Mutating an antibody against a bacterial phosphoenolpyruvate protein kinase

The target, phosphoenolpyruvate protein kinase from a Gammaproteobacteria bacterium (possibly just one domain): MNHYLKRWQYLEIACRPQVWRRAIKTALLVGTLLMLINQGDLLMRMQLDRKTVLKIILTYLVPYLVSTTSSVAAIVEHERLAD

The starting antibody Fv: VH: QVQLQQSGADLVRPGASVKLSCTASGFTITDHYTHWVKQRPEQGLEWIGRIDAKDGETKYAPKFQDKATLTADTSSNTAYLQLSSLTSEDTAVYYCGRLTYHSSWGQGTTLTVSS VL: DIVMTQSQKLMSTSVGDRVSITCKASQIVEVFVAWYQQKPGQSPKPLIYLASFRHTGVPDRFTGSGSGTDFTLTINNVQSDDLADYFCLQYYELPYTFGAGTKLELK

Structure prediction before any mutation:
Amino acid sequence: MNHYLKRWQYLEIACRPQVWRRAIKTALLVGTLLMLINQGDLLMRMQLDRKTVLKIILTYLVPYLVSTTSSVAAIVEHERLAD
Amino acid sequence: QVQLQQSGADLVRPGASVKLSCTASGFTITDHYTHWVKQRPEQGLEWIGRIDAKDGETKYAPKFQDKATLTADTSSNTAYLQLSSLTSEDTAVYYCGRLTYHSSWGQGTTLTVSS
Amino acid sequence: DIVMTQSQKLMSTSVGDRVSITCKASQIVEVFVAWYQQKPGQSPKPLIYLASFRHTGVPDRFTGSGSGTDFTLTINNVQSDDLADYFCLQYYELPYTFGAGTKLELK
Repeated sequence: MNHYLKRWQYLEIACRPQVWRRAIKTALLVGTLLMLINQGDLLMRMQLDRKTVLKIILTYLVPYLVSTTSSVAAIVEHERLAD
Repeated sequence: QVQLQQSGADLVRPGASVKLSCTASGFTITDHYTHWVKQRPEQGLEWIGRIDAKDGETKYAPKFQDKATLTADTSSNTAYLQLSSLTSEDTAVYYCGRLTYHSSWGQGTTLTVSS
Repeated sequence: DIVMTQSQKLMSTSVGDRVSITCKASQIVEVFVAWYQQKPGQSPKPLIYLASFRHTGVPDRFTGSGSGTDFTLTINNVQSDDLADYFCLQYYELPYTFGAGTKLELK
């Protein structure tokens, strides 16, 4: 059920410290590891063009968003099960 | 309009048992947990347990594990709290209801255990 | 069991004041805290769920905040109708537990 809470409440939960702190930690850990695996050779050769920079940004952004959506879903599910 | 109507005040002797009722209207008790809460004078609130009327699954606080029995009758949309081996410590107001997102509480049943 | 501690049993205030009622959990309960208002002879009235969301019909002057172990119910512009007992509840894990309550009265 995608709409147990109102849409603005999902966004509010996403902005809670518990959620965004975990998302930042996940993004830094997962994003850095993936960036080094995927773009490490380009960093060593100092070949950072616009496309590579965009890929690095997405490499951090995606795990941030995955962590955020997972944490919000878990909080909402806990509320439903307590209901 | 959501409402939980609880049974009336009761006066019972120590050692007896009592069965308190909680009849819901405006919602079906199989759609939510029914929680029971004890409140003694000058005391806070104590969570007794909850029942899922759909399958009869219950959870109890450890303090009430051997004192309370929760049941439900889906045909009458009514939940029950049975208290056994009553003592003066069981003198309290007992509430039924839903707690969190859909929070709604009954009016409370005053139970007095006296010799 | 998780203990919810409301350190202030009694708070005196004046109409129009801002009052903050605190509740501290003995363990991390994340955001799973609710707040209730109870007046003498009445059942508890729900105020807040998920630490900060107001129940329907609760005035905007009631705000909830906190996560983890420290939670606050703030009443802005206190009205005479707000004089009551206030309880927190954790529902992070069973058994659910309430704070002992904070009574709000006029000076």

The site combines two stretches of the target. One runs from Y4 to Q18, with W8, Q9, E12 and I13 on a helix. The other includes helical I75, H78, E79, L81 and A82, and ends at the acidic final residue, D83.

Antibody residues carry H: or L: for heavy or light chain and are numbered sequentially along each; target residues have no prefix. Every structure and binding outcome here is computed, not measured. Each round starts from, and is compared with, the best design so far.

Round 1. H:Y33W, L:F32K and L:Y91M go in together. H:Y33 rests against L81 and D83, L:F32 against I75 and H78, and L:Y91 hydrogen-bonds to H78 and E79. Predicted affinity decreases sharply, and no reliable pose emerges. Disturbing three aromatic contacts at once may be too much, though no single mutation can be blamed.

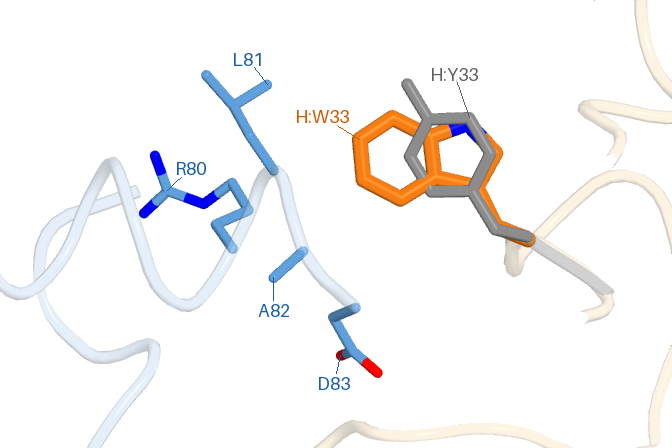
H:Y33W overlaid on the earlier pose near L81 and D83, with the old side chain gray, the new one orange and target residues blue. In every panel, a dashed line is a polar contact in that particular model; the text goes by what most predictions agree on, which may be fewer bonds.

Round 2. The mutations are H:T100S, L:V31N and L:Y49F. The original residues bond to E79, touch I75 and bond to Q9, respectively. Predicted binding is essentially unchanged, so none is kept. The serine retains the E79 bond, the asparagine bonds to R16, and the phenylalanine, lacking a hydroxyl, trades Q9 for L5. Gains and losses may cancel.

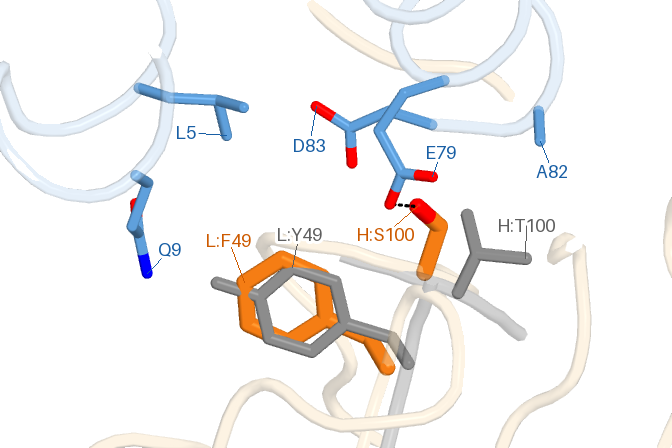
H:T100S and L:Y49F with L5, Q9, E79, A82 and D83.

Round 3. H:R50E reverses the charge of a CDR-H2 residue that only grazes L81. The result is a large decrease in predicted affinity, with no dependable pose. So faint a contact cannot explain this, but a new negative charge may repel the target's acidic end.

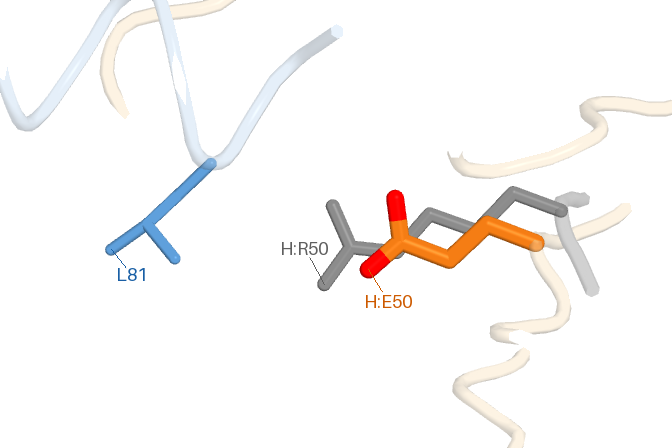
H:R50E beside L81.

Round 4. H:Y33F removes the hydroxyl from the CDR-H1 tyrosine lying against L81 and D83. Predicted binding is reduced, and the pose is again uncertain. A purely nonpolar ring may suit this partly charged spot poorly.

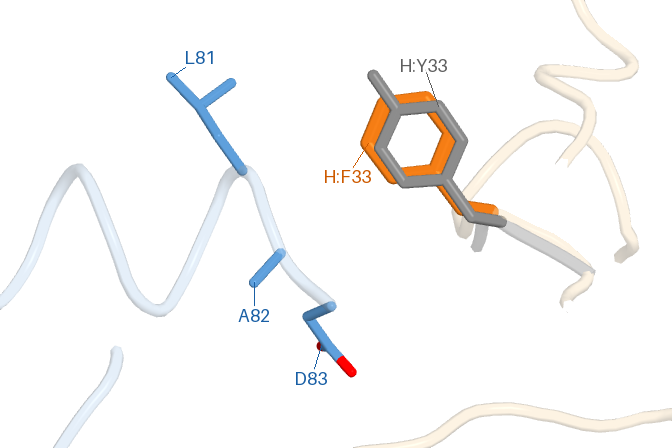
H:Y33F with L81, A82 and D83.

Round 5. H:Y33M swaps the same ring, with its L81 and D83 contacts, for a flexible chain. Predicted affinity increases, making this the best design so far. H:M33 lies against D83, their backbones hydrogen-bond, and H:H102 adds a backbone bond to D83, although two bonds elsewhere disappear. A slimmer side chain probably lets the target's end settle closer.

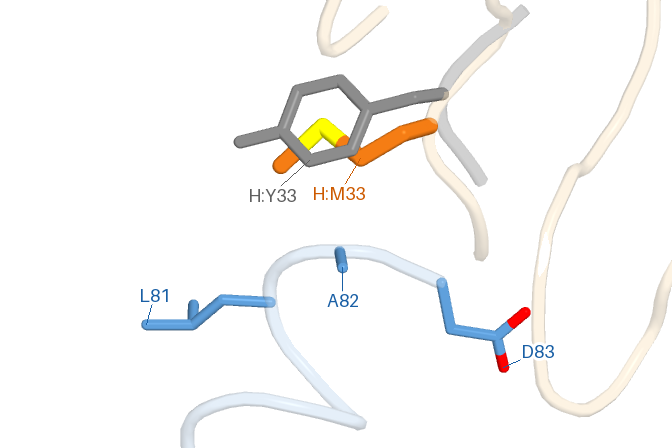
H:Y33M with L81, A82 and D83.

Round 6. H:Y101W enlarges a CDR-H3 residue that touches Y4, L5 and E79 and bonds to E79 through its backbone. Predicted binding is reduced. The tryptophan reaches V76 and D83 but loses Y4 and the backbone bond, while L:F53 leaves W8. The bigger ring seems to nudge the interface out of alignment.

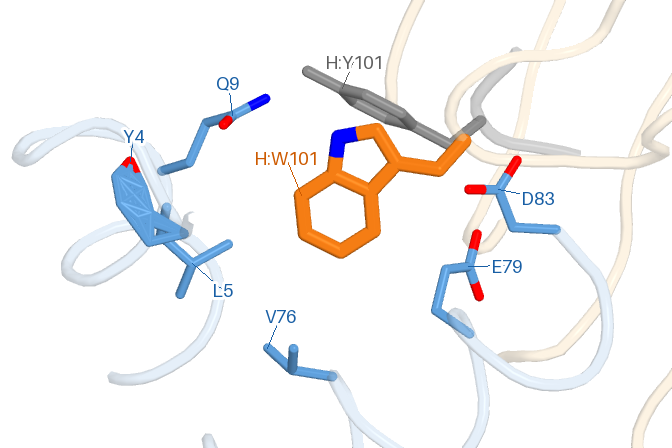
H:Y101W among Y4, L5, Q9, V76, E79 and D83.

Round 7. H:R50F puts a ring in place of the arginine skimming L81 and A82. Predicted affinity decreases. The phenylalanine hardly reaches L81, and H:Y101 loses Y4 and L5. Together with round 3, this suggests that positive charge helps here even without close contact.

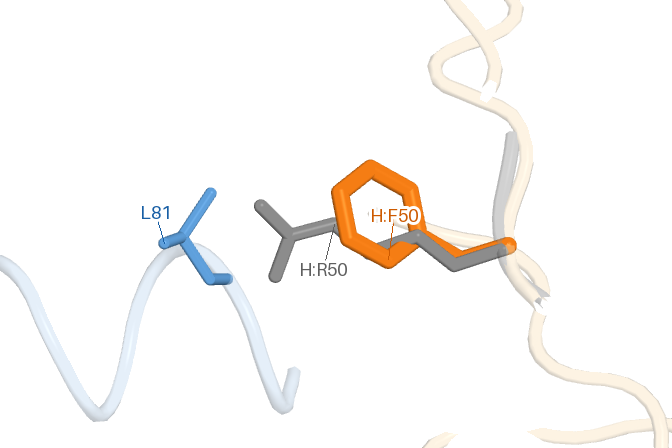
H:R50F near L81, with the old binder overlaid on the new pose.

Round 8. L:Y96F takes the hydroxyl off a CDR-L3 ring that sits against A82. Predicted binding is improved, and the mutation carries forward. The ring still touches A82, so the contacts offer no explanation; perhaps a nonpolar ring better suits alanine's methyl group.

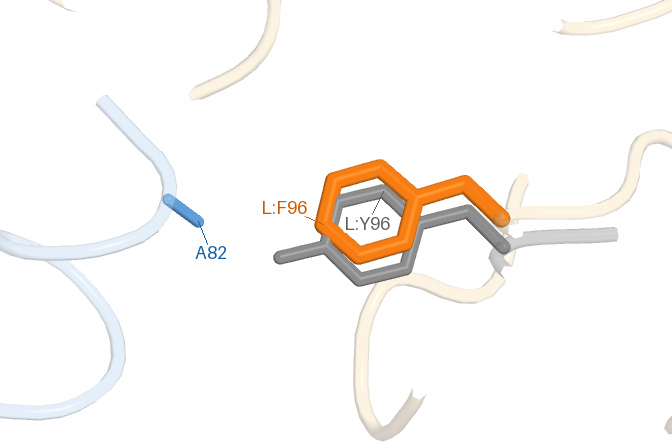
L:Y96F beside A82.

Round 9. This round combines H:R98K, L:F53T and L:Y92T. H:R98 has no stable target contact, L:F53 covers W8, Q9, E12 and I13, and L:Y92 bonds through its backbone to H78. Predicted affinity decreases steeply. L:T53 bonds to E12 and R16 but gives up the broad packing, L:T92 and H:K98 only brush the target, and H:H102 releases D83. Lost aromatic cover is a plausible cause, though the effects cannot be separated.

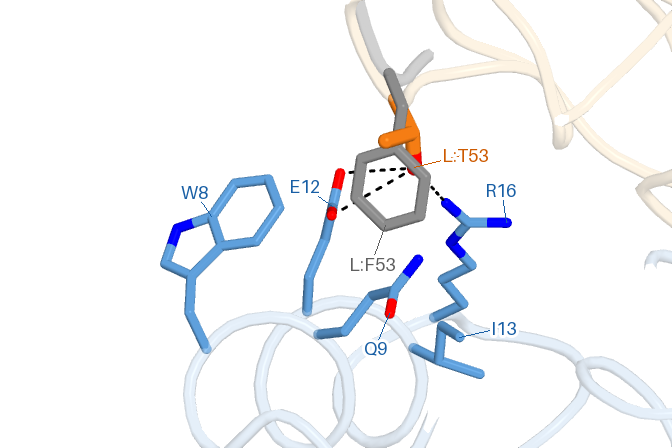
L:F53T with W8, Q9, E12, I13 and R16.

Round 10. H:M33K introduces a positive charge where methionine meets D83. Predicted binding stays about level, and methionine remains. The lysine preserves both D83 contacts and adds a bond to the L81 backbone. A slender, flexible shape appears to matter more here than charge.

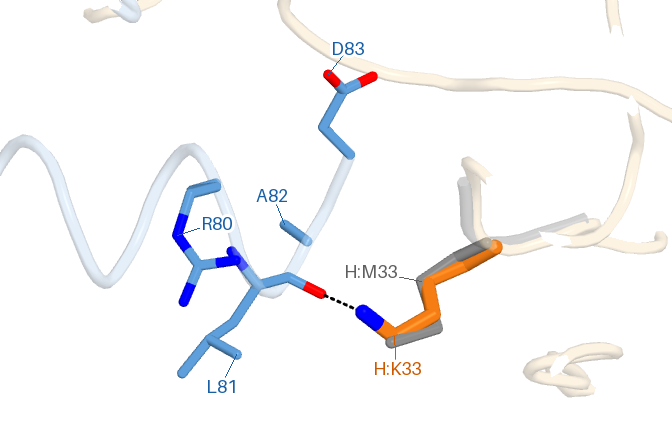
H:M33K with R80, L81, A82 and D83.

Round 11. L:S52T adds a methyl group to the CDR-L2 serine that bonds to R16. There is no real change in predicted affinity, so it is set aside. Threonine bonds to both E12 and R16, but such bonds may gain little when water competes for the same partners.

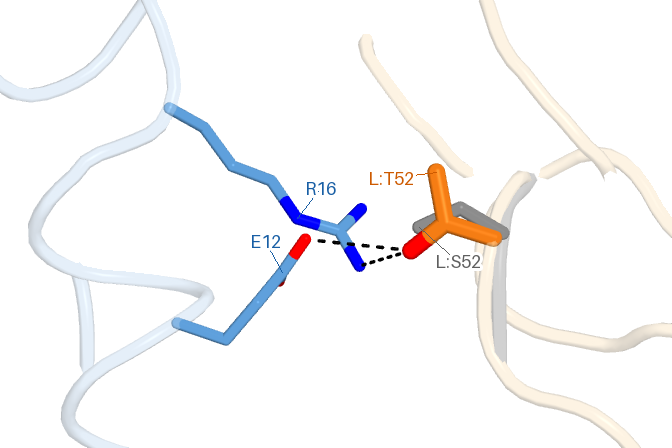
L:S52T with E12 and R16.

Round 12. H:Y101L replaces the ring touching Y4, L5 and E79 with a branched aliphatic chain. Predicted binding is about the same, and tyrosine stays. Leucine holds on to Y4, L5 and the backbone bond to E79, suggesting that the ring is dispensable.

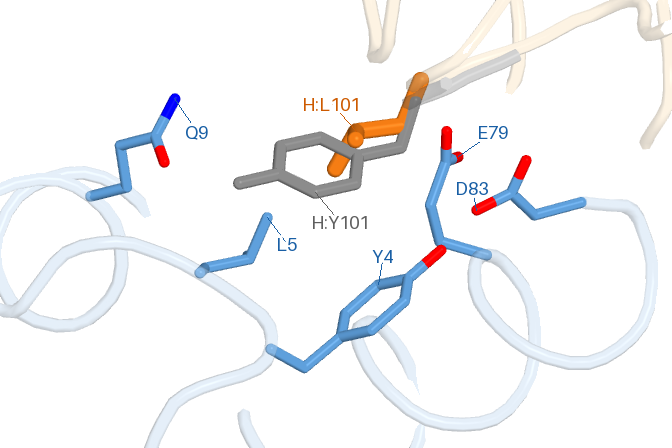
H:Y101L among Y4, L5, Q9, E79 and D83.

Round 13. H:Y101I arrives with L:Y49W and L:S52A. H:Y101 contacts Y4, L5 and E79, the framework residue L:Y49 bonds to Q9, and L:S52 bonds to R16. Predicted affinity increases, and all three join the best design so far. H:I101 meets Y4, E79 and D83 and keeps its backbone bond, L:W49 spans L5, Q9 and E79, and L:A52 makes only faint contact. H:H32 also gains a bond to D83. Broader packing may outweigh the lost Q9 and R16 bonds, but the credit belongs to the set.

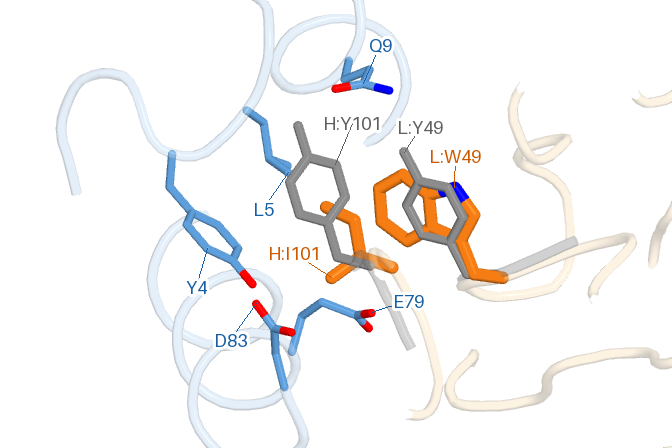
H:Y101I and L:Y49W with Y4, L5, Q9, E79 and D83.

Round 14. H:H35W replaces a histidine that bonds to the A82 backbone. Predicted binding is reduced. The tryptophan touches A82 without that bond, and H:I101 loses its packing against E79. This spot probably needs a compact polar side chain.

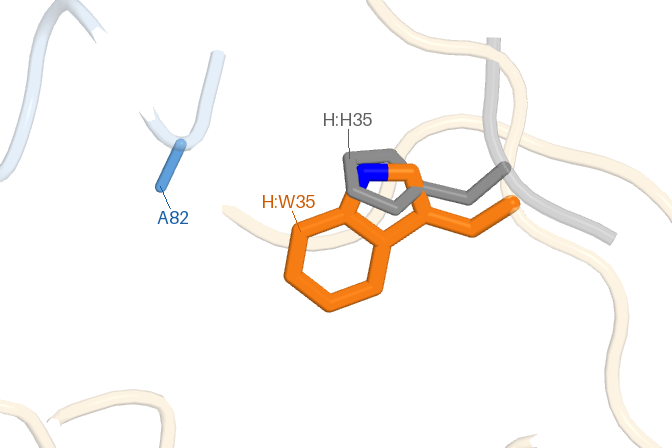
H:H35W beside A82.

Round 15. The mutations are H:H32W, H:I101L and L:L50V. H:H32 bonds to D83, H:I101 contacts Y4, E79 and D83, and L:L50 lies against I13, R16 and I75. Predicted affinity decreases greatly. H:W32 scarcely reaches D83, H:H102 loses it, H:L101 leaves Y4 and E79, and the shorter L:V50 loses I13 and I75. New backbone bonds to D83 apparently cannot compensate. Leucine was tolerated in round 12, which casts more suspicion on the other two mutations without isolating either.

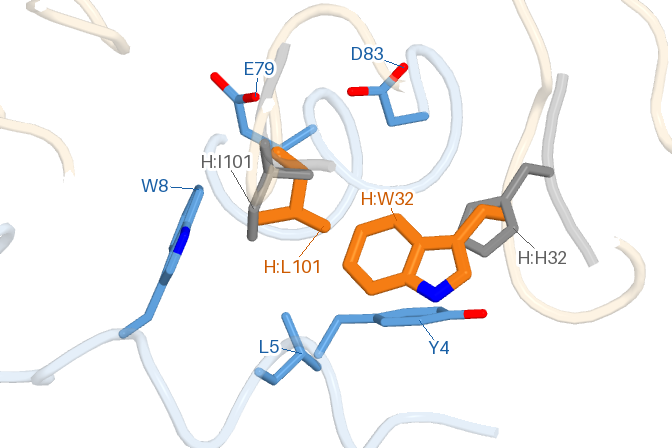
H:I101L and H:H32W with Y4, L5, W8, E79 and D83.

The best design overall comes from round 13 and carries H:Y33M, H:Y101I, L:Y49W, L:S52A and L:Y96F. Its modelled interface is confident, and its predicted binding is greatly improved over the start.

Its sequence: VH: QVQLQQSGADLVRPGASVKLSCTASGFTITDHMTHWVKQRPEQGLEWIGRIDAKDGETKYAPKFQDKATLTADTSSNTAYLQLSSLTSEDTAVYYCGRLTIHSSWGQGTTLTVSS VL: DIVMTQSQKLMSTSVGDRVSITCKASQIVEVFVAWYQQKPGQSPKPLIWLAAFRHTGVPDRFTGSGSGTDFTLTINNVQSDDLADYFCLQYYELPFTFGAGTKLELK

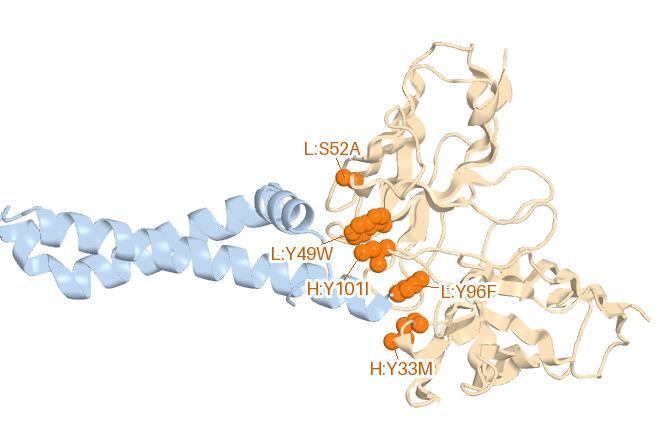
The final complex, with the target pale blue, the binder pale orange and side chains that differ from the start as orange spheres.

So what does this target want? Around its acidic end, the predictions favor histidines at H:32 and H:102 for D83, another at H:35 for the A82 backbone, a slim, flexible chain at H:33, and arginine nearby at H:50. A82 seems to prefer a nonpolar ring at L:96, while E79 takes hydrogen bonds from H:T100, L:Y91 and the backbone of a medium-sized hydrophobic residue at H:101.

Across the helices, the favored design relies on broad packing: L:W49 on L5 and Q9, L:F53 from W8 to I13, L:L50 bridging I13 and I75, and L:F32 on I75 and H78. These were only tested in combinations, so their individual worth is less certain. The predictions argue against glutamate or phenylalanine at H:50, phenylalanine at H:33, tryptophan at H:35 or H:101, and shrinking several aromatic contacts at once. An extra hydrogen bond alone, as at H:33 or L:52, brings no clear predicted gain.